Mutating a nanobody against a HEAT repeat protein

The nanobody covered a helical surface of a HEAT repeat domain-containing protein from Oscillatoriales, where a hydrophobic patch lay between charged side chains. All structures and binding outcomes here came from computation, and none was measured.

Target sequence: MIEDKSVKTSNVQNSVISTGNVVGNITNTHSTSAQQKNLTEAAAEIQQLLAQLSQSYPTTTAKEKRDLAIKAIEEIDKNPDIKAKVINALRAGGTAALMELINNPVVRILTPMLDSLLEDAN

Starting nanobody: QVQLQESGGGLVQAGGSLRLSCAVSGSTIGIESMDWYRQAPGKQRELVASLDYYGDTDYADSVKGRFTITRDNAKNTVYLQMNSLKPEDTAVYYCHALKFVRGSSSGFYDYWGQGTQVTVSS

Structure prediction before any mutation:
């Protein structure tokens, strides 16, 4: 059987916070540390939002997951500070890197939706 | 927004094969899945095969092992390879996309092609 020839997006490398703990000032870790801070801050905002929404909305079916993910995007759109953090993280590290830091059933659905958020910001 | 155009349908003998194509034009950002449905006369439209954002596939029980959904991202085309065709596979086959769209009414929207006739003679 010939399976899908396209490359799965799941091959994106899982980026746990990469510390800039390199010897001395010879290696500039500020830009890497700033990118990781941007990713970590945005991931924390999304994780908290998803946790709050999950208290009120189920995620058992695919439709329920889509509905929750829509609510999450809408809440991000309503909050300029959170939206700016999310967009900055997407620009700095990419959607896959950001979503690897989030543990929630809707991550697989939310990922292509964040691509749409980034497109509109650009 | 996104437009879908099927091709490759026709008349084929039982036991034969056909390959359907679905050309995708417009923006693919936000597409969660590309799918094939079919509708036989007097019956409801039914899901045949699904291919999600990550490349994962799912099939109706009636076609498992005989049909394969694939995509060619360079050509923006989705395919349905249909082998070991039976008279029961006679139907109009529709390409479908489920796409997240942001706007005043954010949500997931269904996009359909025009359909292509597949007729399997005994």
């Amino acid at each position: 059987m010939i399976e899908d020839k396209s490359v799965k997006t799941s091959n994106v490398q899982n980026s746990v916070i990469s510390t800039g703990n390199v010897v001395g000032n010879i290696t500039n870790t500020h830009s890497t540390s700033a990118q990781q801070k941007n990713l970590t801050e945005a991931a924390a905002e999304i994780q908290q939002l998803l946790a709050q929404l999950s208290q009120s909305y189920p995620t058992t079916t695919a439709k329920e997951k889509r509905d929750l993910a829509i609510k999450a995007i809408e809440e991000i759109d309503k909050n300029p500070d959170i939206k700016a953090k999310v967009i900055n993280a997407l620009r700095a590290g990419g959607t896959a890197a950001l979503m690897e830091l989030i543990n929630n059933p809707v991550v697989r659905i939310l990922t292509p939706m964040l691509d749409s958020l980034l497109e509109d910001a650009n | 927004q996104v437009q879908l155009q099927e091709s490759g349908g026709g008349l084929v003998q039982a036991g034969g094969s056909l390959r359907l194509s679905c050309a995708v034009s417009g923006s693919t950002i936000g597409i969660e899945s590309m799918d094939w449905y079919r509708q036989a006369p007097g019956k409801q439209r039914e899901l045949v095969a699904s291919l999600d954002y990550y490349g994962d596939t799912d099939y109706a029980d009636s076609v498992k092992g005989r049909f394969t959904i694939t995509r060619d991202n360079a050509k923006n085309t989705v395919y349905l390879q249909m082998n070991s065709l039976k008279p029961e596979d006679t139907a109009v086959y529709y390409c479908h996309a489920l796409k997240f769209v942001r706007g005043s009414s954010s949500g997931f929207y269904d996009y359909w092609g025009q359909g292509t006739q597949v007729t399997v003679s005994s």

Residues are numbered sequentially along each chain, without an antibody numbering scheme. At the start, the binder's I29 in CDR1 lay against target D115, S116 and E119. In CDR2, D52 and D56 formed salt bridges with target R108, while Y53 and Y54 hydrogen-bonded nearby. In CDR3, F100 and F108 covered the patch around target I70 and M113, L98 leaned on target R66, and R102 paired with target D77 and D120. Each variant was built from and compared with the best design so far, called the reference. All mutations were in the binder.

1. Of the two, the reference and the G30I+R102Y+G107R variant, the better predicted binder was the reference, by far. G30 in CDR1 and G107 in CDR3 had grazed target P112 and I70, and R102 had supplied salt bridges. The variant could not be placed reliably, so its contacts were unknown. Replacing glycines can crowd an interface or restrict a loop, but no single mutation could be blamed.

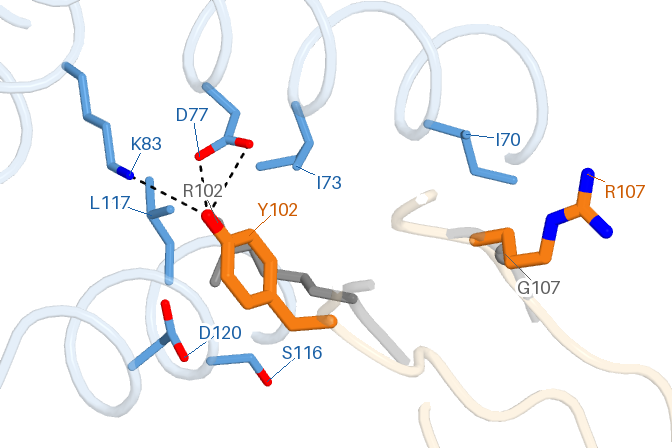
R102Y and G107R near target I70, D77, K83 and D120, with old side chains gray, new ones orange and target residues blue. These views use one predicted model apiece and draw its polar contacts as dashes; a bond that most other predictions lack is treated as absent in the text.

2. Owing to M34L+Y109E, the modelled complex weakened. Neither position, in CDR1 and CDR3 respectively, kept consistent contact with the target before or after. Yet the binder moved, and F100 lost target I70 while Y54 lost its hydrogen bond to the backbone of target R108. The effect was presumably indirect, perhaps through loop shape.

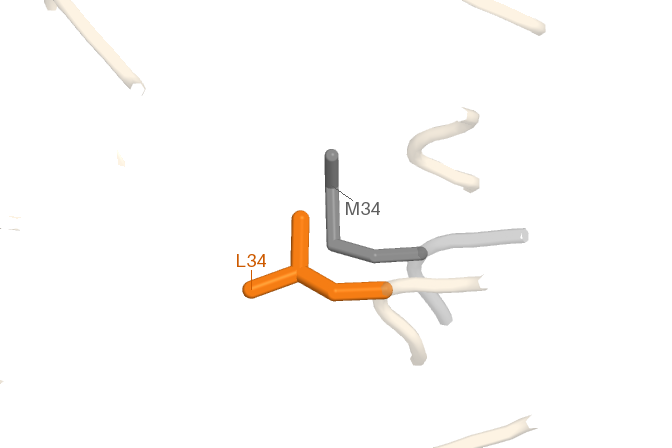
M34L, with no target residue close enough to be drawn.

3. For E32Q, the predicted consequence was that binding improved. E32 in CDR1 had only brushed target R66 and I109, whereas Q32 rested against I109 and hydrogen-bonded to its backbone. Glutamine can donate a hydrogen bond and carries no charge, which probably suited this hydrophobic edge. The binder also resettled, bringing T28, I31 and M34 against V16 and I17 near the target's N-terminus. This variant became the reference.

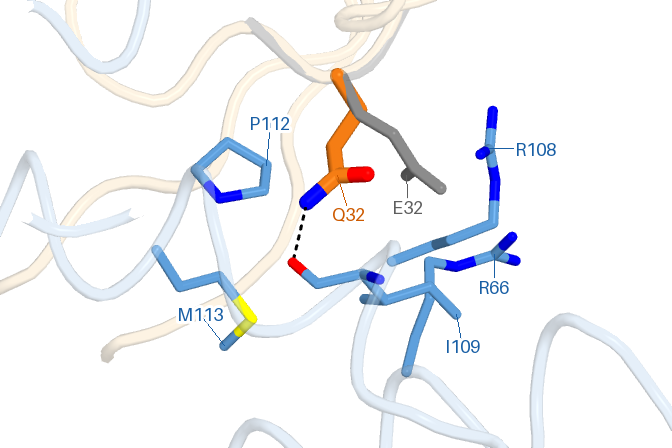
E32Q beside target R66, R108, I109, P112 and M113.

4. When the binder took on I29L+I31L+Y53Q, the result was a predicted loss of binding. In CDR1, L29 kept most of the old contacts, but L31 left target I17. Y53 had spanned target I17 to T19 and P112, with hydrogen bonds to G20 and D115; Q53 retained only P112. Losing the ring's broad surface was a plausible cause, though it was not tested alone.

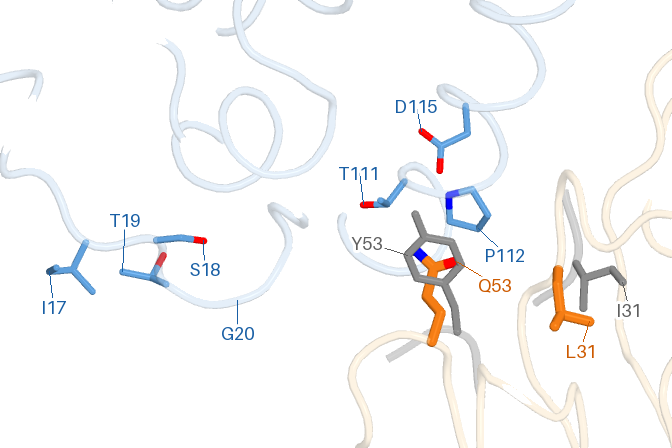
Y53Q and I31L near target I17, S18, T19, P112 and D115.

5. Carrying S33P+L51K, the binder was greatly impaired in predicted binding relative to the reference. S33 in CDR1 and L51 in CDR2 had only skimmed target I17, and their replacements made no lasting contact. The binder shifted, and Q32 lost its hydrogen bond to target I109. Proline's rigid backbone or lysine's charge may have disturbed the loops.

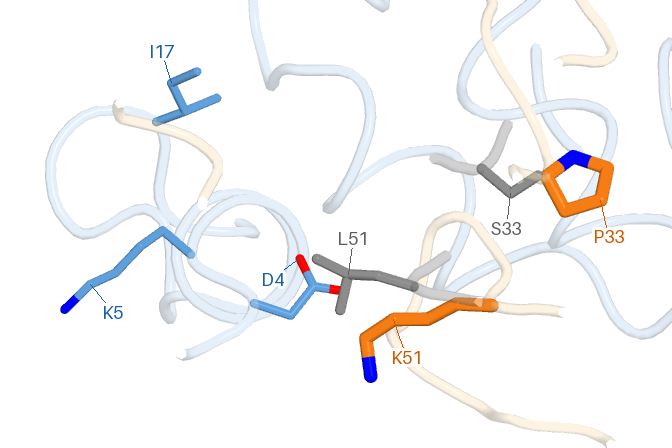
L51K and S33P with target D4, K5 and I17.

6. As a result of I29D+G55K, computed affinity decreased sharply. I29 had lain against target S18, D115, S116 and E119, and D29 lost them all as the binder moved. An aspartate facing two acidic residues would likely be repelled. Position 55 in CDR2 stayed off the target, although an indirect effect of the lysine remained possible.

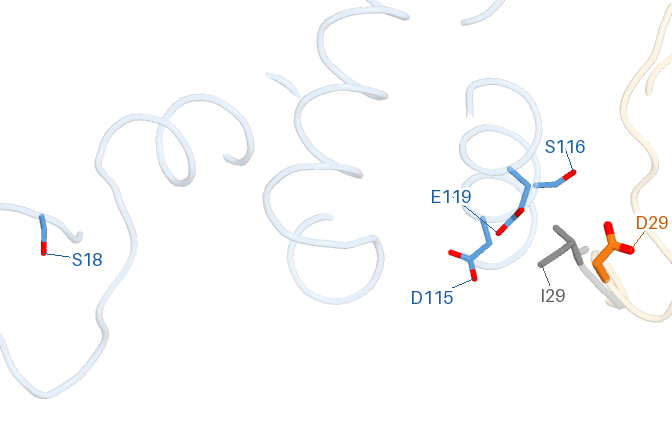
I29D beside target S18, D115, S116 and E119.

7. Of the two, the reference and the D56E variant, neither was clearly the better predicted binder. The longer E56 made only glancing contact with target R108 in place of a salt bridge, and the binder's T28, I31 and M34 left target V16 and I17. These contacts appeared dispensable here, perhaps because D52 could still pair with the arginine. The reference was kept.

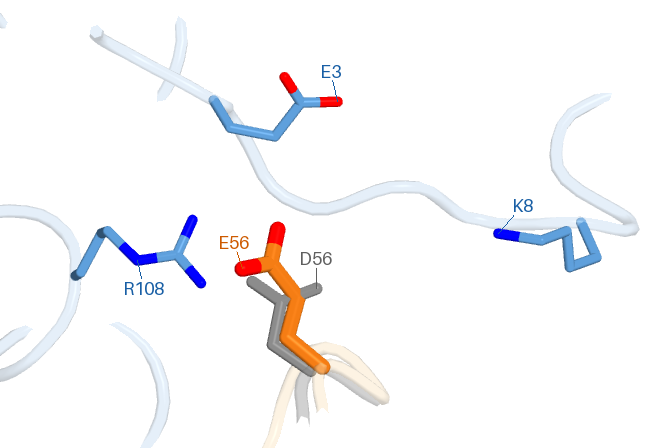
D56E with target E3, K8 and R108.

8. Owing to I29V+Y53W+F100Y, the modelled complex strengthened. V29 stayed against target D115, S116 and E119. W53 lay over target T111 and P112, giving up the tyrosine's hydrogen bonds and N-terminal contacts. Y100 kept target M113 and S116 but left I70 and I73, while the binder's F108 regained target I109. With more contacts lost than gained, the improvement had no obvious explanation, though tryptophan's broad ring may have fitted the proline well. All three mutations were carried forward.

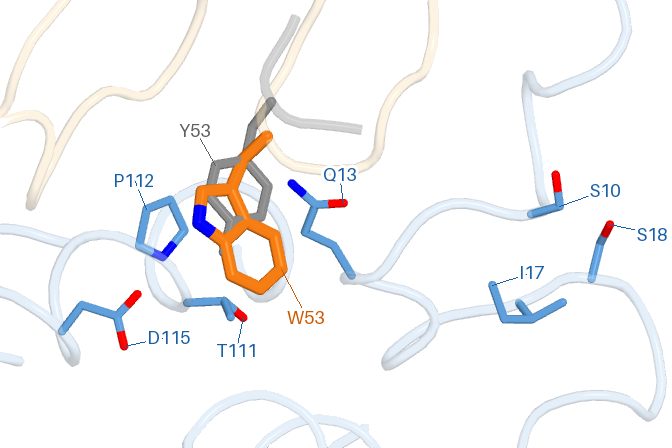
Y53W near target I17, S18, T111, P112 and D115.

9. With R102I, the predicted consequence was that binding worsened. Isoleucine still touched target S116, L117 and D120 and removed a positive charge near target K83, but it gave up the salt bridges to D77 and D120. This single mutation suggested that hydrophobic contact alone was insufficient and that the site needed a polar partner.

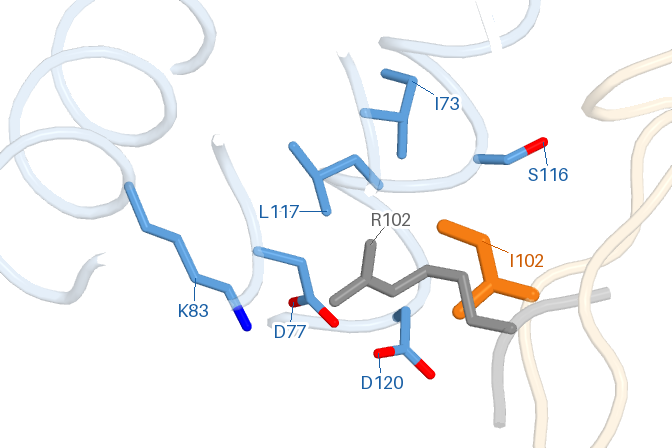
R102I among target D77, K83, S116, L117 and D120.

10. When the binder acquired L98Y+F108Y, the result was a large loss of predicted binding. Y98 leaned on target R66, which L98 had by then only grazed. Y108 kept target R66, I109 and M113 but lost I70. The binder moved, separating W53 from target P112 and breaking Q32's hydrogen bond to target I109. Added bulk, or a hydroxyl in the hydrophobic patch, may have been responsible.

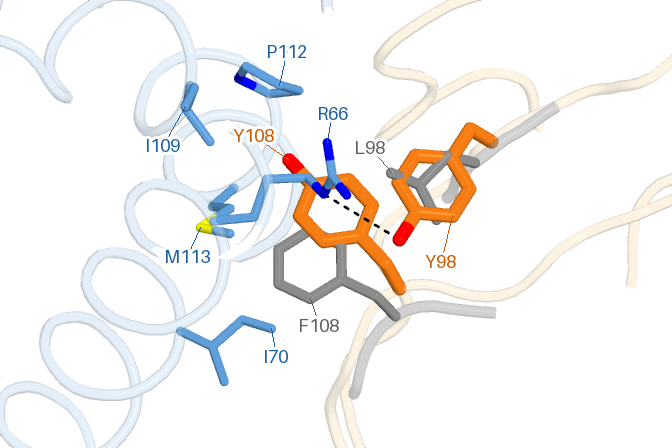
F108Y and L98Y against target R66, I70, I109, P112 and M113.

11. Carrying Y54T+L98S+R102L, the binder was severely impaired in modelled binding. T54 hydrogen-bonded to target R108 but lost the tyrosine's bond to T111, and S98 remained at the fringe of target R66. L102 touched target D77, L117 and D120 without the arginine's salt bridges. That echoed R102I, although the other mutations may have contributed.

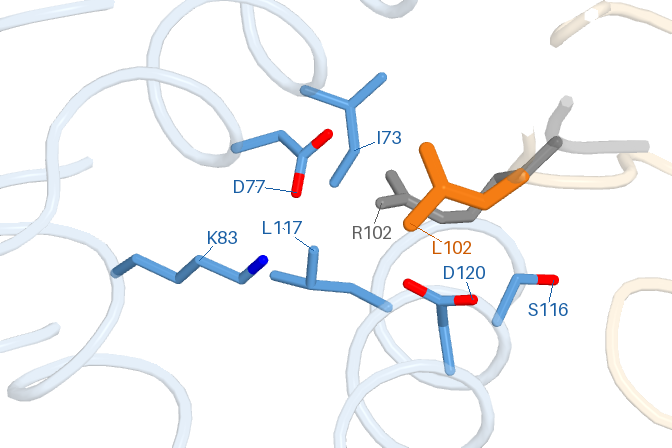
R102L near target D77, K83, L117 and D120.

12. As a result of R102W+F108Q, predicted affinity fell steeply. W102 lost the salt bridges but spread from target I73 to D120 and hydrogen-bonded to the backbone of M113. Q108 kept only target I70, abandoning R66, I109 and M113. As the binder shifted, Q32 left target I109 and D52 lost its salt bridge to target R108. Removing phenylalanine from the hydrophobic patch may have outweighed anything tryptophan offered.

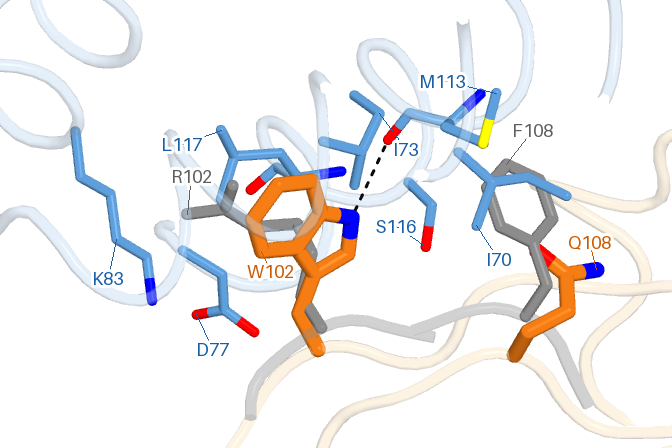
R102W and F108Q near target I70, I73, D77 and M113, with the old binder laid onto the new pose.

13. Of the two, the reference and the G30E+Y54F+G107T variant, the reference was predicted to bind far better. Y54 had hydrogen-bonded to target T111 through a hydroxyl that phenylalanine lacks, and the glycines had lightly touched target P112, S116 and I70. No trustworthy binding arrangement emerged. As in variant 1, both glycines had been replaced, suggesting that at least one needed to stay small or flexible.

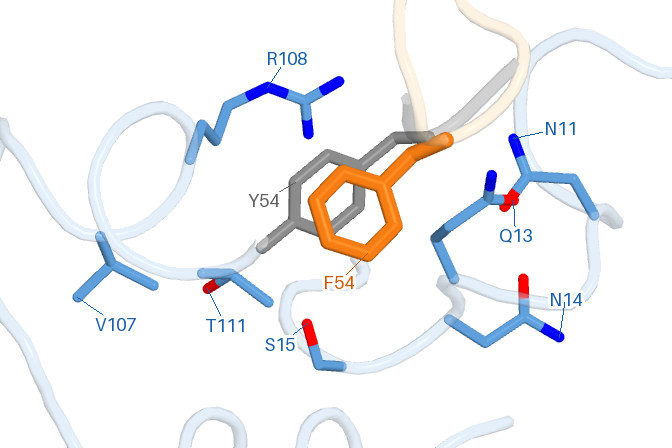
Y54F near target V107, R108 and T111, with the variant laid onto the earlier design's pose.

14. Owing to L98D+R102Y, the complex was predicted to strengthen. D98 turned a marginal contact with target R66 into a salt bridge. Y102 lay against target I73, L117 and D120 and hydrogen-bonded to D77, K83 and, through its backbone, S116. Its hydroxyl could evidently serve both an acid and a lysine, without arginine's like-charge conflict. The binder resettled, with S27 bonding to target E119 and W53 to the backbone of target R108, while Y54 lost its bond to target T111. The two mutations shared the credit and were carried forward, showing that R102Y, also present in variant 1, could work in another background.

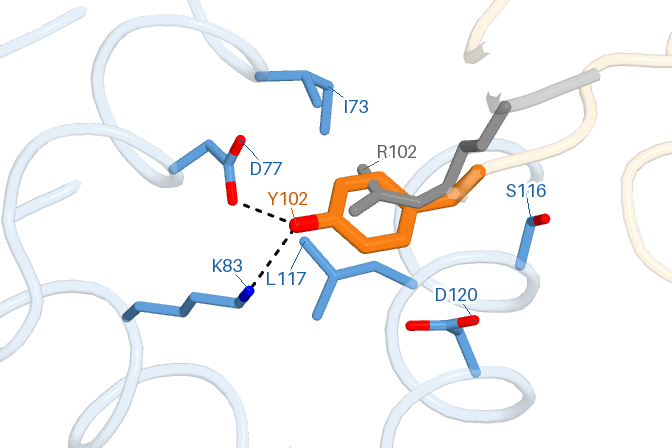
R102Y among target I73, D77, K83, S116, L117 and D120.

15. For S27Y+I31R, the predicted consequence was that binding worsened greatly. In CDR1, S27 had hydrogen-bonded to target E119 and I31 had brushed target P112. Neither replacement held any contact, and the nanobody sat in a different arrangement altogether. The larger side chains may not have fitted the original one.

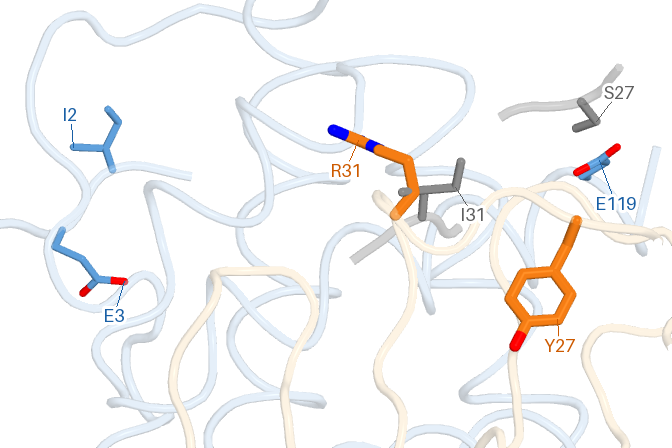
I31R and S27Y with target I2, E3 and E119.

The best design overall was variant 14, carrying I29V+E32Q+Y53W+L98D+F100Y+R102Y. It was predicted to bind far better than the starting nanobody, and its interface was modelled with confidence.

Final nanobody: QVQLQESGGGLVQAGGSLRLSCAVSGSTVGIQSMDWYRQAPGKQRELVASLDWYGDTDYADSVKGRFTITRDNAKNTVYLQMNSLKPEDTAVYYCHADKYVYGSSSGFYDYWGQGTQVTVSS

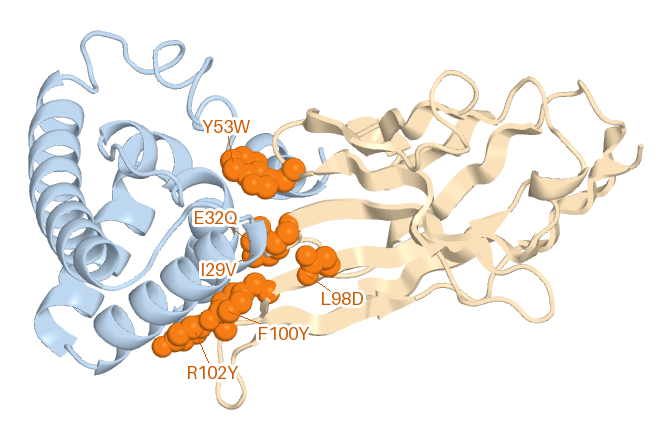
The whole final complex, with the target pale blue, the binder pale orange and side chains that differ from the start as orange spheres.

The predictions favored a binder with an aromatic center and matched polar edges. F108 covered target I70 and M113, Y100 met target M113 and S116, and W53 lay over target P112. Neutral Q32 bonded to the backbone of target I109, the only gain traced to a single mutation. Acidic D98 faced target R66, while D52 and D56 faced target R108 alongside Y54, with position 56 tolerating glutamate. Position 102 did best with a long side chain able to make polar contact with target D77, such as arginine or, together with D98, tyrosine. Small S27 and hydrophobic V29 suited the edge around target E119.

The predictions disfavored a purely aliphatic residue at binder position 102. Less certainly, because these mutations came in groups, they also argued against an acid at 29, a more polar residue at 108, bulky replacements at 27 and 31, replacing G30 and G107 together, and disturbing the loop-supporting positions 33, 34, 51 and 109.